Design review of a minibinder against ribosomal protein uL24

The binder covers a surface of large ribosomal subunit protein uL24 made mostly of strands and loops. It includes an exposed phenylalanine and methionine beside a short loop, a pair of prolines, and a stretch of strands where valine and leucine lie among long, charged side chains.

Target sequence: MANILKGDPIVIRRGKERGRRGTVKAVFPRAGMATVEGLNVVKRHTKQQTKQGSMASSQTGGILEKEAPLPISALMYVCTRCNTPTRLRRRQGPNGSQRICAKCGEPARESVKEK

The starting design is a 75-residue minibinder that meets this surface mainly with its second and third helices.

Starting sequence: GPNNGGYMTEAERRVLLRRLRRAHERLEEAARRLGGPSEEVRRMIDFMRWMIENGSVSREQVEAFERLTDKVAAQ

Modelled complex:
Amino acid sequence: MANILKGDPIVIRRGKERGRRGTVKAVFPRAGMATVEGLNVVKRHTKQQTKQGSMASSQTGGILEKEAPLPISALMYVCTRCNTPTRLRRRQGPNGSQRICAKCGEPARESVKEK
Amino acid sequence: GPNNGGYMTEAERRVLLRRLRRAHERLEEAARRLGGPSEEVRRMIDFMRWMIENGSVSREQVEAFERLTDKVAAQ
Repeated sequence: MANILKGDPIVIRRGKERGRRGTVKAVFPRAGMATVEGLNVVKRHTKQQTKQGSMASSQTGGILEKEAPLPISALMYVCTRCNTPTRLRRRQGPNGSQRICAKCGEPARESVKEK
Repeated sequence: GPNNGGYMTEAERRVLLRRLRRAHERLEEAARRLGGPSEEVRRMIDFMRWMIENGSVSREQVEAFERLTDKVAAQ
């Protein structure tokens, strides 16, 4: 369980992608990892060239690009109002706990799915 | 140098890749013993294989995969 949710704007705090911003694509809470759209992309070459005429088939191979996961601890939420990296606080509201930007006090953006 | 931001020496990269291969093997074995991986674990196994094939790795990723592997293997 983490304060970072699918669809969140974030900045990467460590590693080769440090300083890059992006949008969370998927969260893997058990693994403690997440993927970020367009960042930490890994290319994989499959056995595509054994059948030249099958290049249109997704099963025959090619160059595949996919975001490799990063530890959630390497990500920080970026407040959409302040446009700055911030910690998220929990505040009790009328409908339960909500995520709040520690700098401006505004609610964080809503996730793609409610949490 | 190797401590400047995201840079890593070739020797460090080789060590990290060897660690990742070991964690990948251990995770596959643990998942098989437990009757197959959960969907999340299966996705992590696929990511690890892709990273190994590409030679793309960071210390933080390897450490996270090792922690996951240790957790699953202890079940």

Each candidate makes one mutation in the working design, the best binder so far, and is compared with it. All structures and outcomes are computed predictions about the interface, not measurements.

1. E60Y, in helix 3, leaves predicted affinity about the same. The binder's Glu60 forms a salt bridge with target Arg14 and rests on Pro71. Tyrosine gives up the bridge and lies against target Gly15, Leu70, Pro71 and Ala74, while binder Trp50 loses touch with target Leu64. The new packing may offset these losses. Glu60 stays.

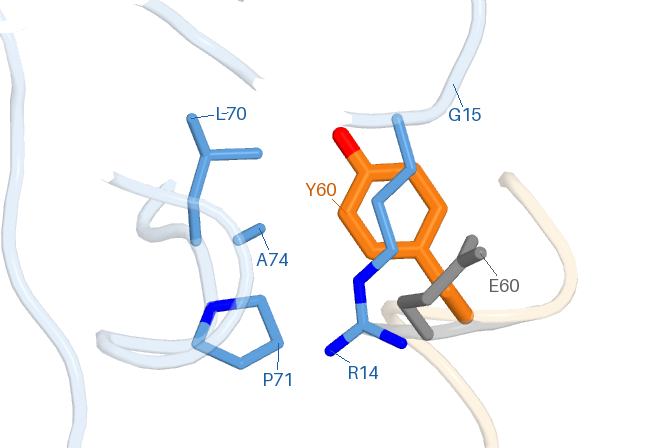
E60Y, with the old side chain in gray, the new one in orange, and target Arg14, Gly15, Leu70, Pro71 and Ala74 in blue. The close-ups each come from a single predicted structure, whose polar contacts are dashed; the text goes by what most predictions agree on, which may be fewer bonds.

2. With L68E, also in helix 3, predicted affinity is much lower. Leucine sits against target Ala31, whereas the glutamate candidate cannot be placed reliably on the target. A likely reason is the cost of pressing a charged group against a small nonpolar side chain. Leu68 is retained.

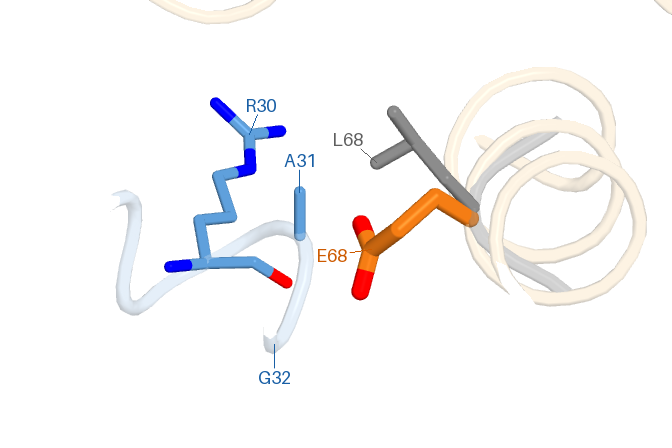
L68E, overlaid on the working design's pose, with target Arg30, Ala31 and Gly32.

3. E40Y, in helix 2, gives far lower predicted affinity. The binder's Glu40 lies against target Phe28 and Arg30 and hydrogen bonds to the backbone of Arg30 and Ala31. With tyrosine, no dependable binding arrangement emerges, perhaps because a bulky ring cannot reproduce the carboxylate's hold on this loop. The mutation is dropped.

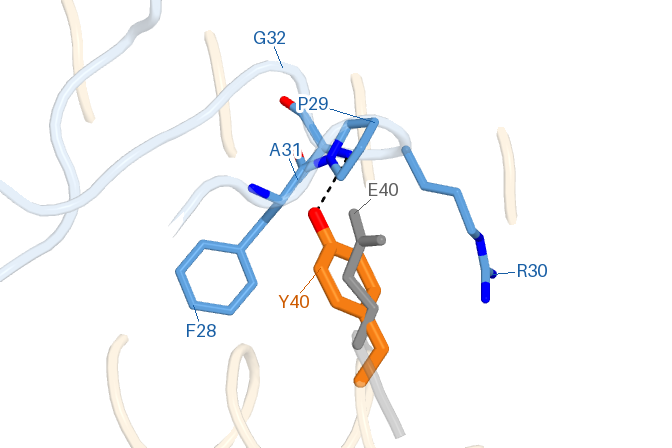
E40Y beside target residues Phe28 through Gly32.

4. Predicted affinity is much lower with A64Y, in helix 3. The alanine's methyl group touches target Met33, and replacing it leaves the binder's placement uncertain. The helix probably approaches the target too closely here to admit an aromatic ring. The working design keeps Ala64.

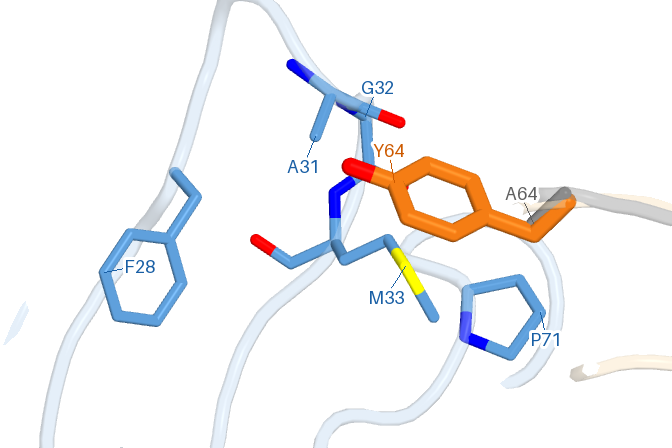
A64Y, overlaid on the working design's pose, with target Phe28, Ala31, Gly32, Met33 and Pro71.

5. M44I, in helix 2, lowers predicted affinity sharply. The binder's Met44 nestles against target Phe28 and Ala31, but the isoleucine candidate yields no trustworthy complex. Both residues are hydrophobic, which suggests that shape matters: methionine is slender and flexible, while isoleucine is shorter and branches next to the backbone. Met44 stays.

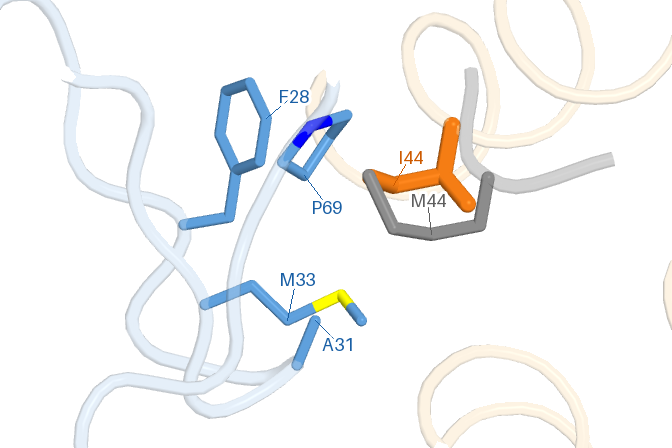
M44I among target Phe28, Ala31, Met33 and Pro69.

6. For E40Q, predicted affinity is far lower. Glutamine is nearly the size of glutamate and can still form hydrogen bonds, yet the binder has no well-defined position with it. This suggests that the bonds to the backbone of target Arg30 and Ala31 rely on the negative charge or on having two acceptor oxygens. Glutamate is kept.

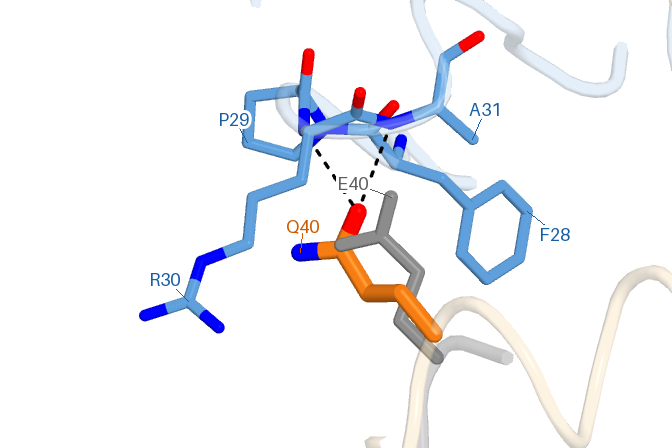
E40Q with target Phe28, Pro29, Arg30 and Ala31.

7. E40L makes predicted affinity much lower, and the modelled complex is too uncertain for its contacts to be read. Leucine could in principle cover target Phe28, but its side chain cannot hydrogen bond to the loop. Aromatic, amide and aliphatic replacements all point to a need for the carboxylate, and binder Glu40 remains.

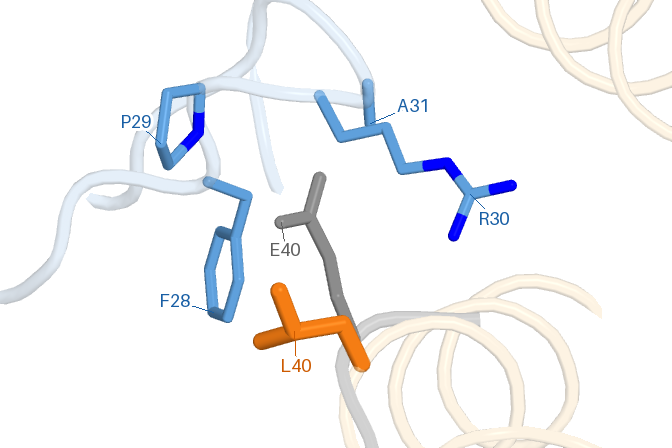
E40L, overlaid on the working design's pose, with target residues Phe28 through Ala31.

8. A64F leads to far lower predicted affinity. In place of alanine's close contact with target Met33, there is no reliable fit to inspect. Phenylalanine lacks tyrosine's hydroxyl and fares similarly, so ring bulk is the likelier problem in both candidates. The binder retains Ala64.

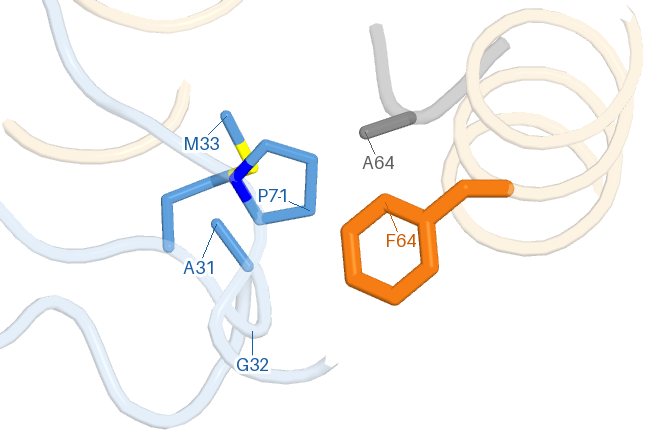
A64F near target Ala31, Gly32, Met33 and Pro71.

9. With W50F, in helix 2, predicted affinity is higher. Tryptophan lies against target Arg44, Leu64 and Lys66; phenylalanine keeps Arg44 and Lys66 and exchanges Leu64 for Val42. The smaller ring may settle more easily between the valine and the hydrocarbon stems of the two basic residues. W50F enters the working design.

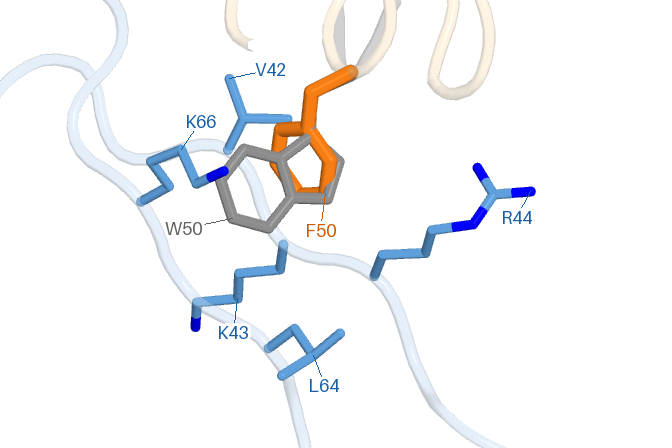
W50F with target Val42, Lys43, Arg44, Leu64 and Lys66.

10. V72D, near the end of helix 3, gives much lower predicted affinity. Valine only grazes target Arg30, whereas aspartate forms a salt bridge with it. Elsewhere, binder Phe47 loses its contact with target Lys66. That loss, or aspartate's poor suitability for helices, may outweigh an ion pair at the rim of the interface. Val72 stays.

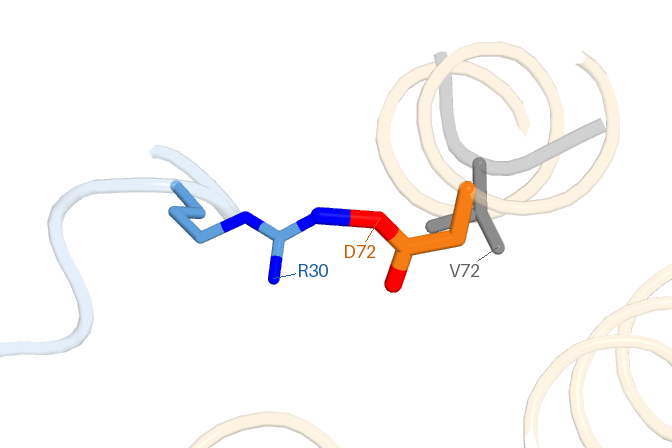
V72D and target Arg30.

11. Predicted affinity is much higher with N54A, at the end of helix 2. In the working design the asparagine touches target Val42. Alanine meets target Arg44 instead, and binder Phe50 gains contacts with target Leu64 and Glu65. A smaller, helix-favoring residue plausibly lets this end of the helix seat more snugly on the strands. N54A is carried forward alongside W50F.

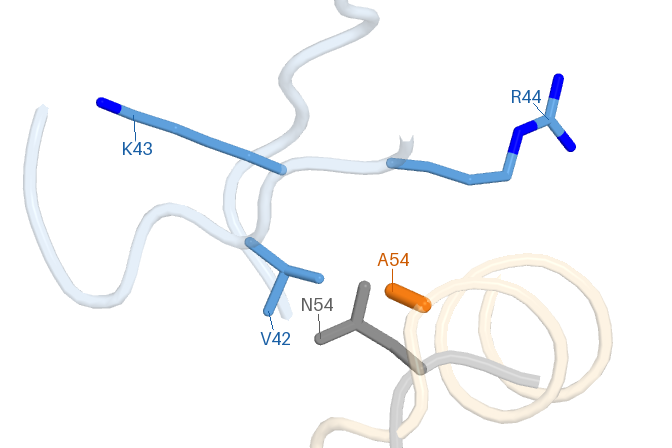
N54A beside target Val42, Lys43 and Arg44.

12. E53M, in helix 2, leaves predicted affinity essentially unchanged. The binder's Glu53 both leans on target Arg44 and forms a salt bridge with it. Methionine preserves only the packing, which suggests that the bridge adds little net benefit. The mutation is not adopted.

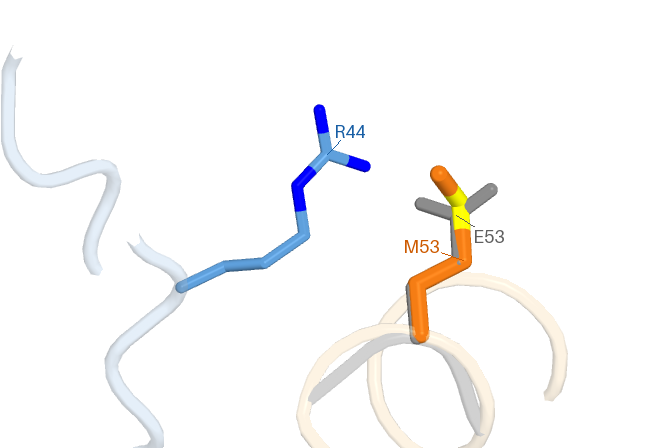
E53M next to target Arg44.

13. After R43K, in helix 2, predicted affinity is about level. Arginine and lysine each rest against target Phe28, and either can presumably offer the ring a similar run of methylene groups. The working design keeps Arg43.

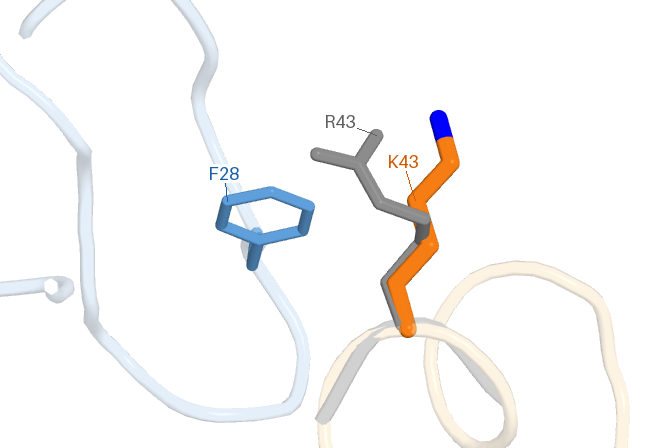
R43K with target Phe28.

14. L68P results in far lower predicted affinity. Proline still touches target Arg30 and Ala31, as leucine does in the working design, but contacts shift along helix 2. Binder Glu40 loses its hydrogen bond to target Ala31, and binder Met44 and Met51 part from target Ala31 and Ala68, respectively. A new hydrogen bond from binder Arg43 to the backbone of target Val27 does not make up the difference. Proline probably distorts helix 3 and disturbs its neighbor, and Leu68 is kept.

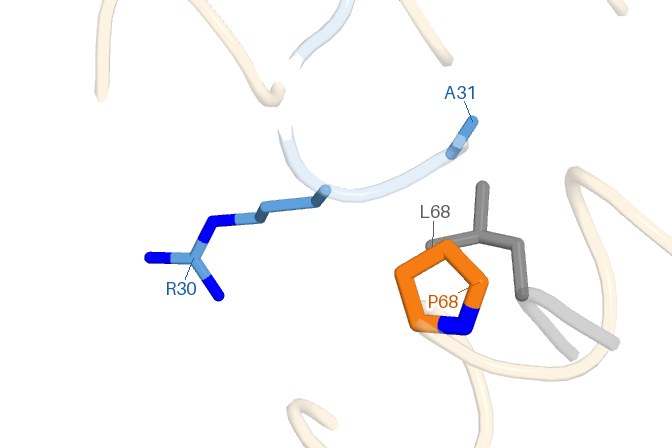
L68P beside target Arg30 and Ala31.

15. R43E has no appreciable effect on predicted affinity. Glutamate lies against target Phe28 just as arginine does, despite the reversed charge. Together with the lysine candidate, this implies that the stem of the side chain matters more than its tip. Binder Arg43 remains.

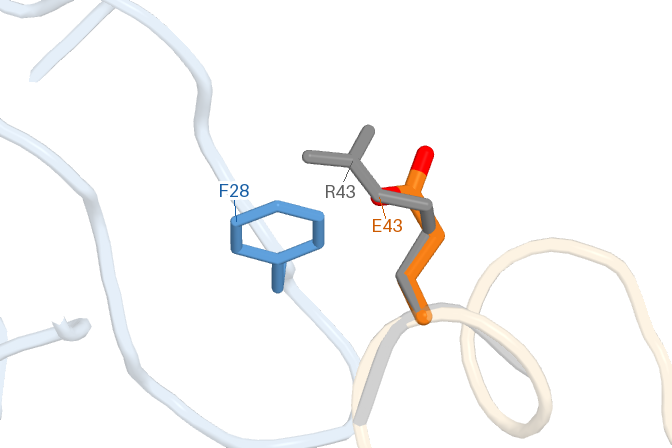
R43E next to target Phe28.

16. With E53K, predicted affinity holds roughly steady. Lysine maintains the packing against target Arg44 but replaces the salt bridge with two positive charges close together. The contacts do not explain why this costs so little, though solvent may screen the charges. The working design keeps Glu53.

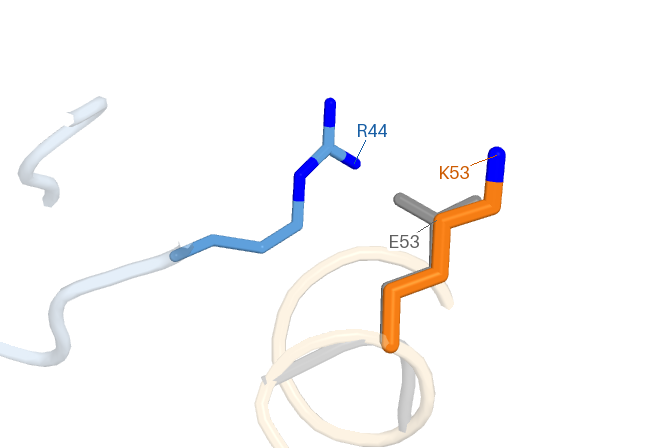
E53K with target Arg44.

The best design overall carries W50F and N54A. Its predicted affinity is much higher than that of the starting design, and its interface is modelled with confidence.

Final sequence: GPNNGGYMTEAERRVLLRRLRRAHERLEEAARRLGGPSEEVRRMIDFMRFMIEAGSVSREQVEAFERLTDKVAAQ

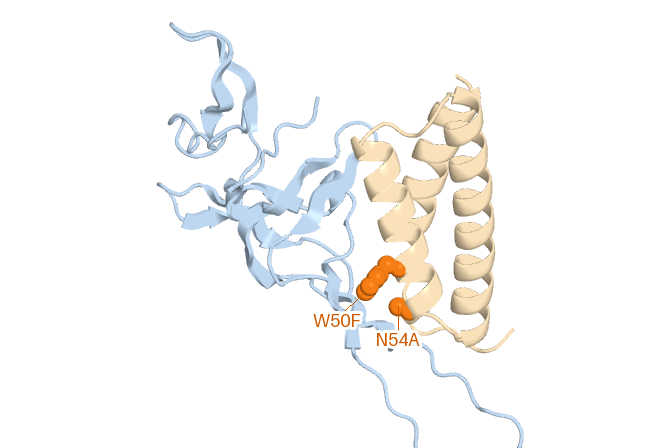
The whole final complex, with the target in pale blue, the binder in pale orange, and binder Phe50 and Ala54 as orange spheres.

Around target residues Phe28 to Met33, the predictions favor a precise fit. The binder does best with glutamate at 40 to hydrogen bond to the loop backbone, flexible methionine at 44, small alanine at 64 and nonpolar leucine at 68. On the strands bearing target Val42, Arg44 and Leu64 to Lys66, they favor more compact binder residues: phenylalanine over tryptophan at 50, and alanine over asparagine at 54, the latter tested only with Phe50 present. Binder Phe47, Met51, Ser56 and Phe65 add packing, and Gln61 and Lys71 bond to the target backbone, though no candidate tests alternatives there.

Binder positions 43 and 53 accept long side chains of either charge, and 60 accepts tyrosine, so salt bridges alone appear to be a poor guide on this surface. The predictions argue against removing the carboxylate at 40 and against isoleucine at 44, aromatic rings at 64, glutamate or proline at 68, and aspartate at 72.